Q: The target is a transcriptional regulator from Streptomyces: MDGPLFATASRNGGLGQSAARTWRQLESHGAAGATVEELCASVGYQPSTILKHLKGLARFGMVEEREGRWRPTGKSQWEAASEHGLTEPA

The starting minibinder is: SKEIRNAILDIEEIIEDSEKEIRKLLKKLASGGLSKEEVKKTIKKIINTIKSMIKQIIHVLIELLIELIQQLQ

Backbone model:
């Protein structure tokens, strides 16, 4: 299970489950991060989808972008979920 | 159940986003102002949008099934 950000649908304030795969691939790149193009190649989604996922992650403080390269900030999913009122189902 | 409802909402958004993108691309084709190369690129974008939509839906359904199986245990 990918955690509370992804278990909650976008309509309900989360990111939805498809964003989890984008996040896992970005995480695998480590501190070096990835471009949208690199993530498209590894995840298999189209660029507009990857960008939507990354912008959603940025809204929660999970990633940041510099000159087209996106990197994890180090913030935990639990911290982000707690700050935005998203809790895991019991 | 909440898990099923959340998966339905995810899939609805995926389909809605893909439909909007395909509609834009079809409108672009219908405009009549594209070169042959631009037509080929636009058709490829439509195909890729559909492929991306299908992959996303499959991934949502797989995660739903994993969650439901875990609830049985």
């Amino acid at each position: 299970m990918d955690g509370p950000l992804f278990a909650t649908a976008s309509r309900n304030g989360g990111l939805g489950q498809s964003a989890a795969r984008t996040w896992r691939q970005l995480e695998s790149h480590g501190a070096a991060g990835a471009t949208v193009e690199e993530l498209c190649a590894s995840v298999g989604y189209q660029p507009s989808t990857i960008l939507k996922h990354l912008k959603g992650l940025a809204r929660f403080g999970m990633v940041e972008e510099r000159e087209g390269r996106w990197r994890p900030t180090g913030k935990s999913q639990w911290e982000a979920a707690s700050e935005h009122g998203l809790t895991e189902p019991a | 159940s909440k898990e099923i409802r959340n998966a339905i909402l995810d899939i609805e958004e995926i389909i809605e986003d893909s439909e909007k993108e395909i509609r834009k691309l079809l409108k672009k084709l219908a405009s009549g102002g594209l070169s042959k190369e631009e037509v080929k690129k636009t058709i490829k974008k439509i195909i890729n949008t559909i492929k991306s939509m299908i992959k996303q839906i499959i991934h949502v359904l797989i995660e739903l099934l994993i969650e439901l199986i875990q609830q049985l245990q």

A: All structures and binding effects discussed here are predicted by computer, not measured in a laboratory.

Q: The first candidate is E21D+K55I+E67Q. The binder's Lys55 rests against target Gly44 and Tyr45, while its Glu21 and Glu67 only graze target Gln46 and Met1, respectively. What happens?

A: It is more likely to bind, by the model, and becomes the parent sequence. Asp21 hydrogen-bonds to target Gln46 and Ser48, Ile55 lies against Tyr45, and Gln67 makes no lasting contact. A shorter acid and a hydrophobic neighbor for the tyrosine ring could both contribute.

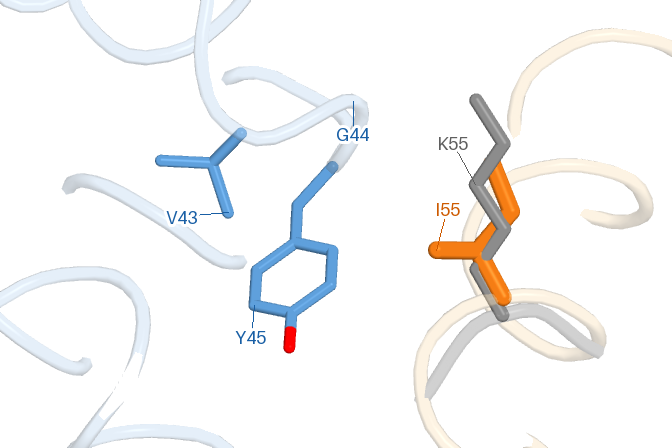
K55I beside target Val43, Gly44 and Tyr45, with the old side chain gray, the new one orange and target residues blue. Each close-up shows one of several predicted models, with close polar atoms joined by dashes; the text follows the consensus of the predictions, so the two can differ.

Q: What about N6D+E63Q? Binder Asn6 hydrogen-bonds to the backbone of target Ala7, and Glu63 touches target Gln17 near the like-charged Asp2.

A: The pair is predicted to be advantageous and joins the parent sequence. Asp6 nestles against target Thr8 and Ala9 and hydrogen-bonds to Asn12, while Gln63 keeps the Gln17 contact without the repulsion. Neighboring contacts shift too, so neither mutation can be credited alone.

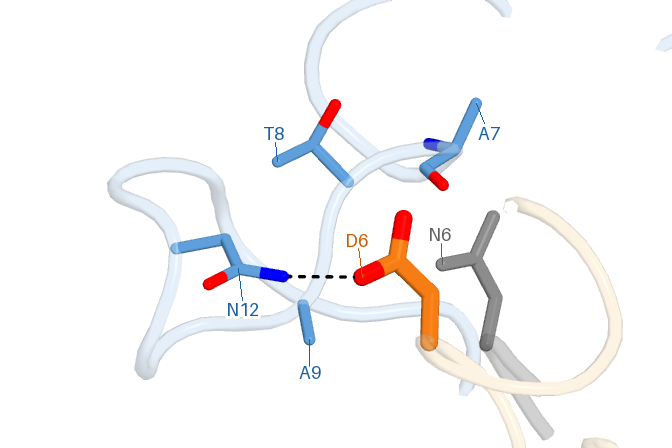
N6D with target Ala7, Thr8, Ala9 and Asn12.

Q: And D6N+Q63M? Binder Asp6 meets target Thr8, Ala9 and Asn12, and Gln63 meets target Gln17.

A: These are predicted to be tolerated, without a gain, so the parent sequence stays. Asn6 hydrogen-bonds to target Asn12 and the Ala9 backbone, and Met63 still touches Gln17. Apparently position 6 needs no charge, and position 63 need not be polar.

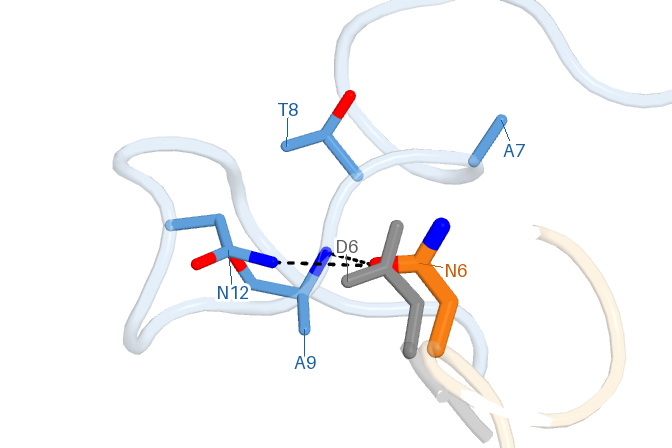
D6N with target Ala7, Thr8, Ala9 and Asn12.

Q: How does D6P+E13Y fare? Binder Asp6 lies along the target's Thr8–Asn12 loop, and Glu13 touches target Arg11 and forms a salt bridge with Lys52.

A: The model makes it far less likely to bind. Pro6 merely brushes target Ala7 and Ala9, and Tyr13 leans on Ser10. Losing the salt bridge and the Asn12 hydrogen bond may explain this, and proline may also strain the binder's first helix.

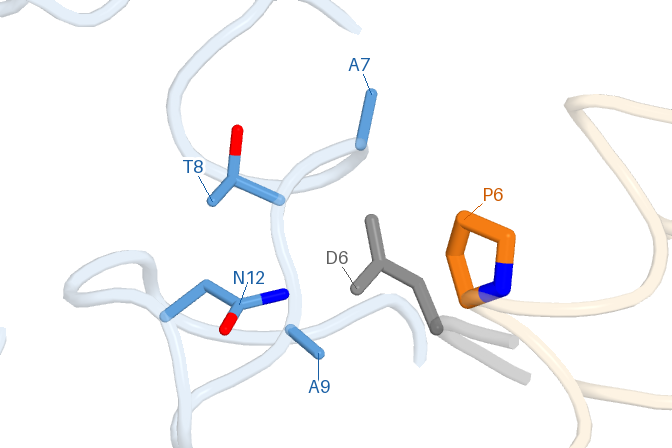
D6P with target Ala7, Thr8, Ala9 and Asn12.

Q: Next is D21S+Q56M. Binder Asp21 hydrogen-bonds to target Gln46, while Gln56 sits against target Ser18 and Tyr45 and hydrogen-bonds to the serine.

A: The predicted damage is severe. Ser21 loses steady contact, and the binder's second helix loosens against target Gln46 and Gly44. Met56 fits against Ser18, Tyr45 and Thr49 but cannot replace the amide's hydrogen bonding, which this polar patch probably needs.

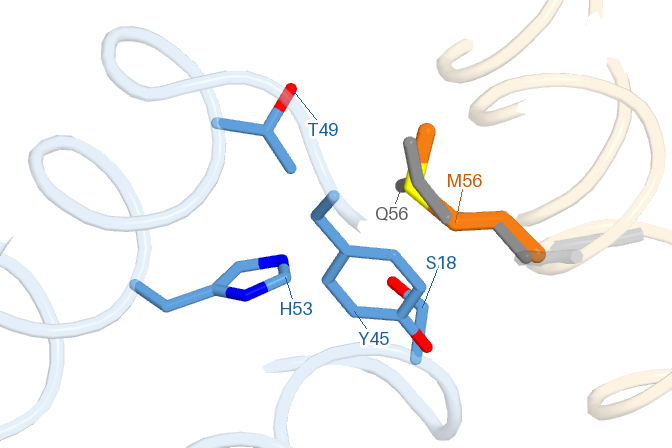
Q56M among target Ser18, Tyr45, Thr49 and His53.

Q: What of E13Q+H59S+I66A? Binder Glu13 pairs with target Lys52, His59 lies against target Arg21 and Gln17 and hydrogen-bonds to the latter's backbone, and Ile66 grazes target Met1.

A: This candidate is much less likely to bind, by the model. Gln13 and Ser59 only skim the target, and Ala66 has no stable contact. Removing the charge at 13 and the reach at 59 plausibly weakens both helices' hold.

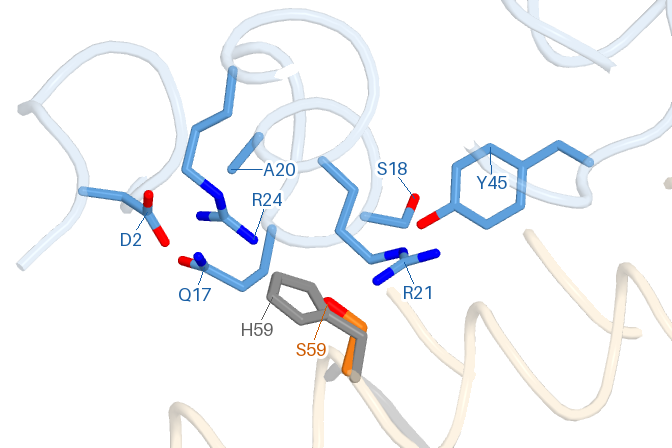
H59S near target Gln17, Ser18, Arg21, Arg24 and Tyr45.

Q: Consider D10Y+D17H+Q63E. Binder Asp10 fits against target Ala9 and Gly16 and hydrogen-bonds to the Gln17 backbone. Binder Asp17 pairs with target Lys52, and Gln63 touches target Gln17.

A: Together they are predicted to be very damaging. No reliable bound arrangement emerges, so new contacts cannot be read. Tyrosine may be too bulky for Asp10's place against the target backbone, and histidine gives up the negative charge facing Lys52.

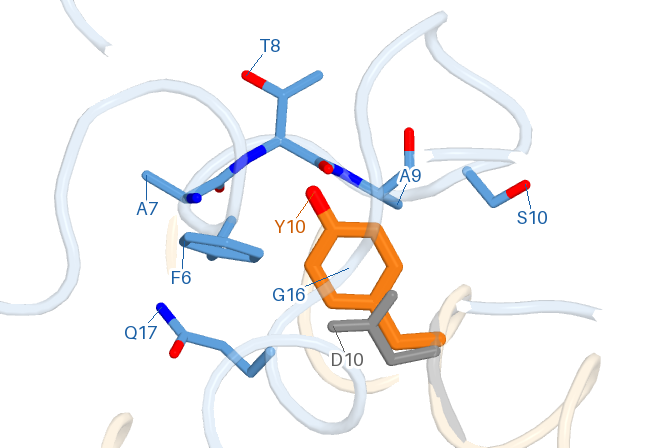
D10Y, laid onto the earlier design's pose, near target Ala9, Gly16 and Gln17.

Q: What does D6N+D21E+I55R do? Binder Asp6 and Asp21 hydrogen-bond to target Asn12 and Gln46, respectively, and Ile55 covers target Gly44 and Tyr45.

A: It lowers the modelled likelihood of binding. Asn6 bonds to the target's Ala7 backbone, and Glu21 finds no steady partner. Arg55 keeps the packing and adds a hydrogen bond to the Gly44 backbone, but brings positive charge near target Arg21. Since D6N appeared in a tolerated candidate, the other mutations are likelier causes.

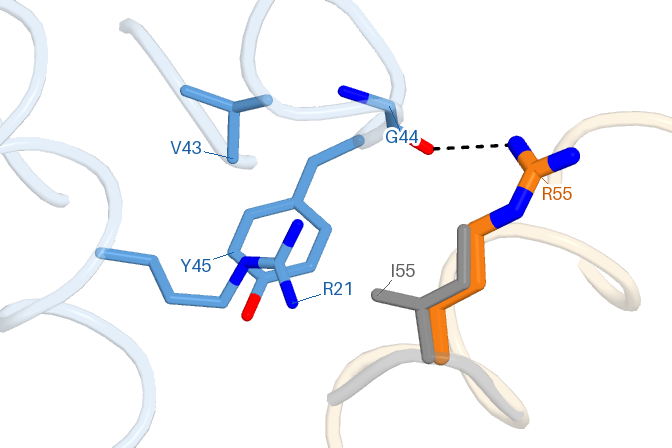
I55R beside target Arg21, Val43, Gly44 and Tyr45.

Q: And E12W+E13Y+Q70L? Binder Glu13 has its salt bridge to target Lys52, while Glu12 and Gln70 hardly reach target Arg11 and Met1, respectively.

A: Binding becomes far less likely, by the model, which cannot place this binder with confidence. Trading acids for aromatic rings probably suits the positively charged Arg11 and Lys52 poorly.

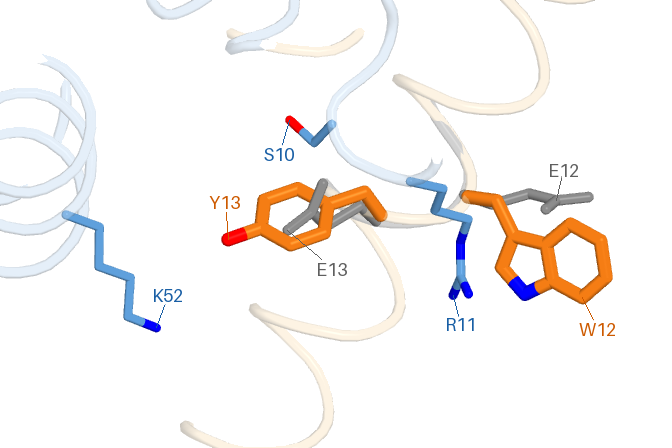
E13Y and E12W near target Ser10, Arg11 and Lys52.

Q: How about E13W+E16R? Binder Glu13 and Glu16 form salt bridges with target Lys52 and Arg11, respectively.

A: A strongly damaging effect is predicted. Trp13 rests on target Ser10 and Arg11, while Arg16 has no lasting contact. The ring's packing seems a poor substitute for the lost charge pairing.

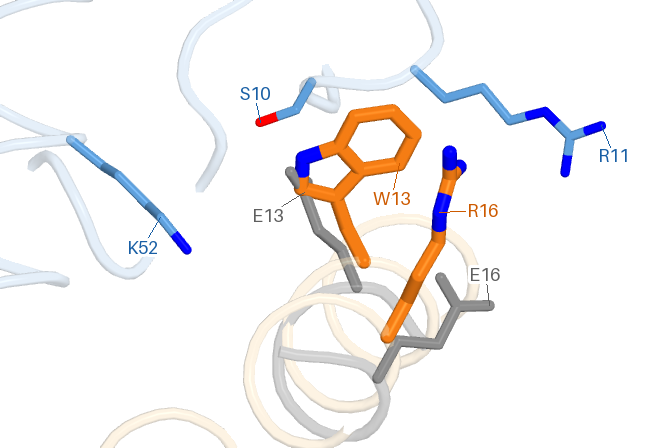
E13W and E16R near target Ser10, Arg11 and Lys52.

Q: Then comes K2G+D6T+E16K. Binder Lys2 hydrogen-bonds to target Thr8 and the Ala7 backbone, Asp6 to target Asn12, and Glu16 pairs with target Arg11.

A: The set is predicted to be tolerated, leaving the parent sequence in place. Gly2 and Lys16 lose steady contact and Thr6 only grazes target Ala7 and Ala9, though binder Leu9 now meets Arg11. The lost interactions look dispensable, which points toward position 13 in the earlier setbacks with D6P and E16R.

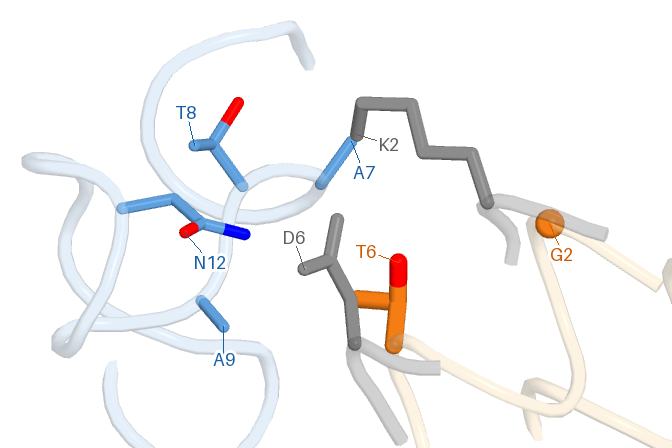
D6T and K2G with target Ala7, Thr8, Ala9 and Asn12.

Q: What follows from D6F+E12L+I14L? Binder Asp6 lies against target Thr8, Ala9 and Asn12, while Glu12 and Ile14 just brush target Arg11 and Ser18, respectively.

A: The model finds binding much less likely and gives no dependable pose. Phenylalanine may crowd a loop that accepts aspartate, asparagine and threonine, although either leucine could share the blame.

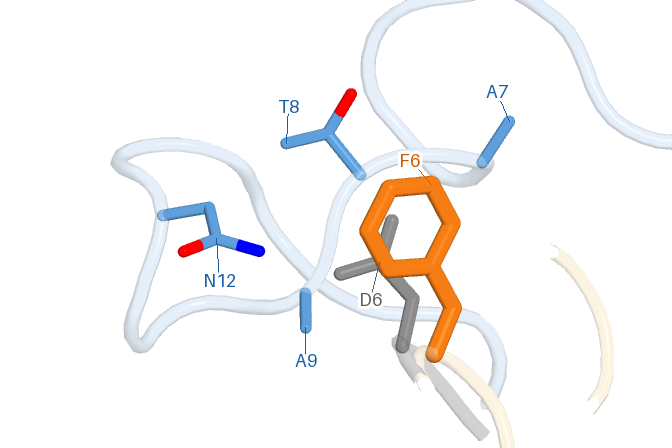
D6F with target Ala7, Thr8, Ala9 and Asn12.

Q: And G33K+Q63E+I66K? Gly33, in the binder's loop, has no steady target contact, Gln63 touches target Gln17, and Ile66 grazes target Met1.

A: The predicted effect is about neutral, and the parent sequence stands. Neither lysine engages the target. Glu63 still touches target Gln17, and its nearness to Asp2 apparently costs little. That makes D10Y or D17H the likelier problem in the earlier candidate containing Q63E.

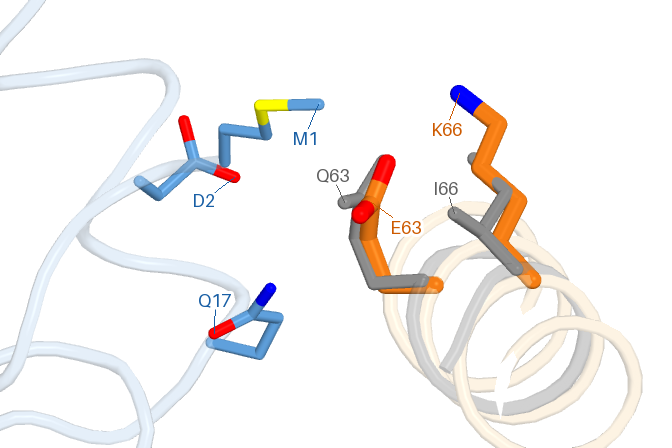
Q63E and I66K near target Met1, Asp2 and Gln17.

Q: What about E3P+K45N+H59E? Binder Glu3 and Lys45 make no stable target contact, while His59 lies against target Gln17 and Arg21.

A: This combination is predicted to be advantageous and becomes the parent sequence. Glu59 lies along target Arg21 and forms a salt bridge with Arg24, and binder Ile55 now touches Arg21 too. Pro3 stays clear and Asn45 only brushes target Gln46. An acid facing arginines is the most plausible explanation, though H59E is not tested alone.

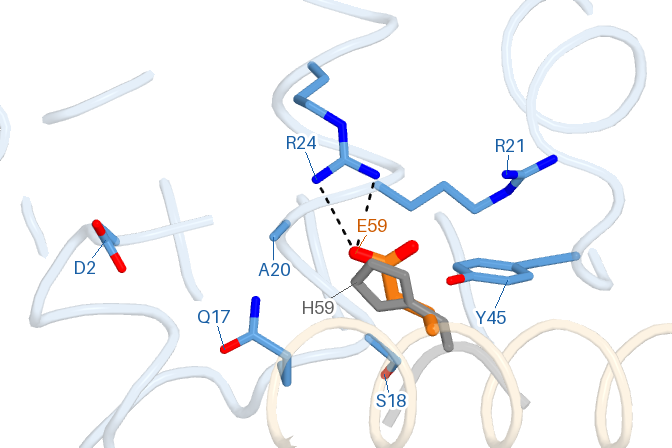
H59E near target Gln17, Ser18, Arg21, Arg24 and Tyr45.

Q: How does D21E+I55R+E59D compare? Binder Asp21 now only grazes target Ser48, Ile55 sits against target Arg21, Gly44 and Tyr45, and Glu59 pairs with target Arg24.

A: It is less likely to bind, by the model. Glu21 barely reaches target Gln46, and Arg55 again hydrogen-bonds to the Gly44 backbone. The shorter Asp59 trades Arg24 for a salt bridge with Arg21 and a hydrogen bond to Tyr45. D21E and I55R have now lost ground together twice, suggesting that at least one is unfavorable.

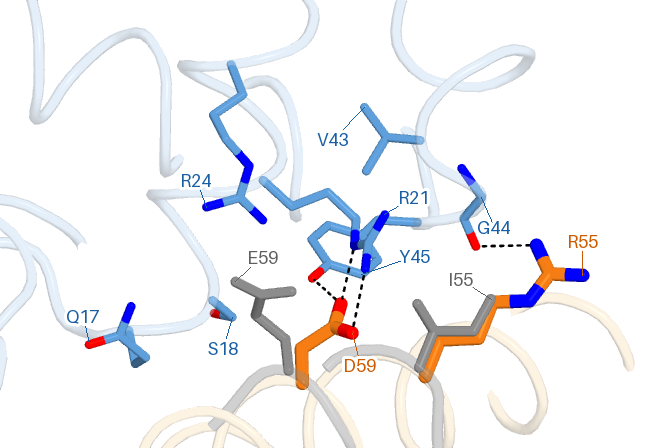
E59D and I55R near target Arg21, Arg24, Gly44 and Tyr45.

Q: What happens with K2M+E59D+V60F? Binder Glu59 meets target Arg21 and Arg24. Lys2 now just skims target Ala7 and Thr8, and Val60 skims target Gln17 and Ser18.

A: The mutations are predicted to be highly damaging, with no trustworthy pose. Earlier candidates still dock without Lys2 or with Asp59, so crowding by Phe60 is a reasonable but unproven suspect.

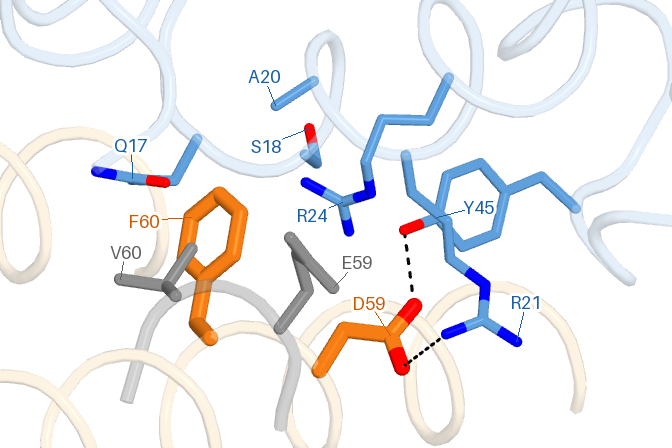
E59D and V60F near target Gln17, Ser18, Arg21, Arg24 and Tyr45.

Q: Which sequence comes out best?

A: The one carrying E3P+N6D+E21D+K45N+K55I+H59E+E63Q+E67Q. By the model, it is far more likely to bind than the start, and its interface is confidently predicted. It reads: SKPIRDAILDIEEIIEDSEKDIRKLLKKLASGGLSKEEVKKTIKNIINTIKSMIIQIIEVLIQLLIQLIQQLQ

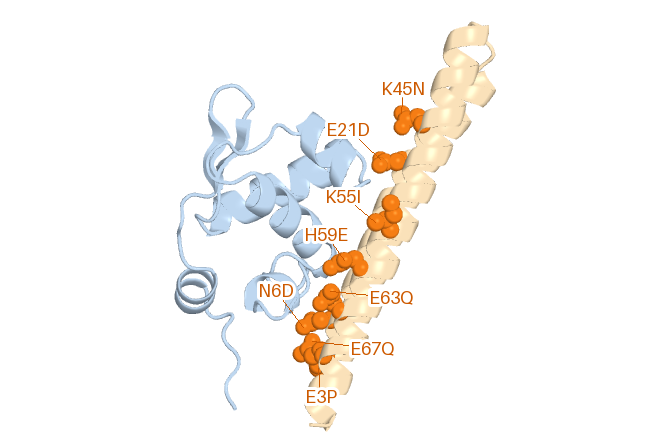
The whole final complex, with the target pale blue, the binder pale orange and side chains that differ from the start as orange spheres.

Q: What does this target want from a binder?

A: The predictions favor acids facing its positive charges: binder Glu13 and Asp17 at target Lys52, and Glu59 at target Arg21 and Arg24. On the binder's first helix, they also favor a small polar residue at 6, Leu9 against target Ala9 and Arg11, and Asp10 at the target's Gln17 backbone.

On the second helix, they favor hydrophobic Ile55 against target Tyr45 and hydrogen-bonding Gln56 at target Ser18. Binder Thr49 and Ser52 bond to target Gln46, though neither is varied. Binder positions 2, 16, 33, 63 and 66 appear forgiving.

The predictions argue against removing the acid at binder position 13, putting aromatic rings at 6, 10, 12 or 60, placing methionine at 56, or combining Glu21 with Arg55. Because every candidate changes several residues, each preference remains an inference.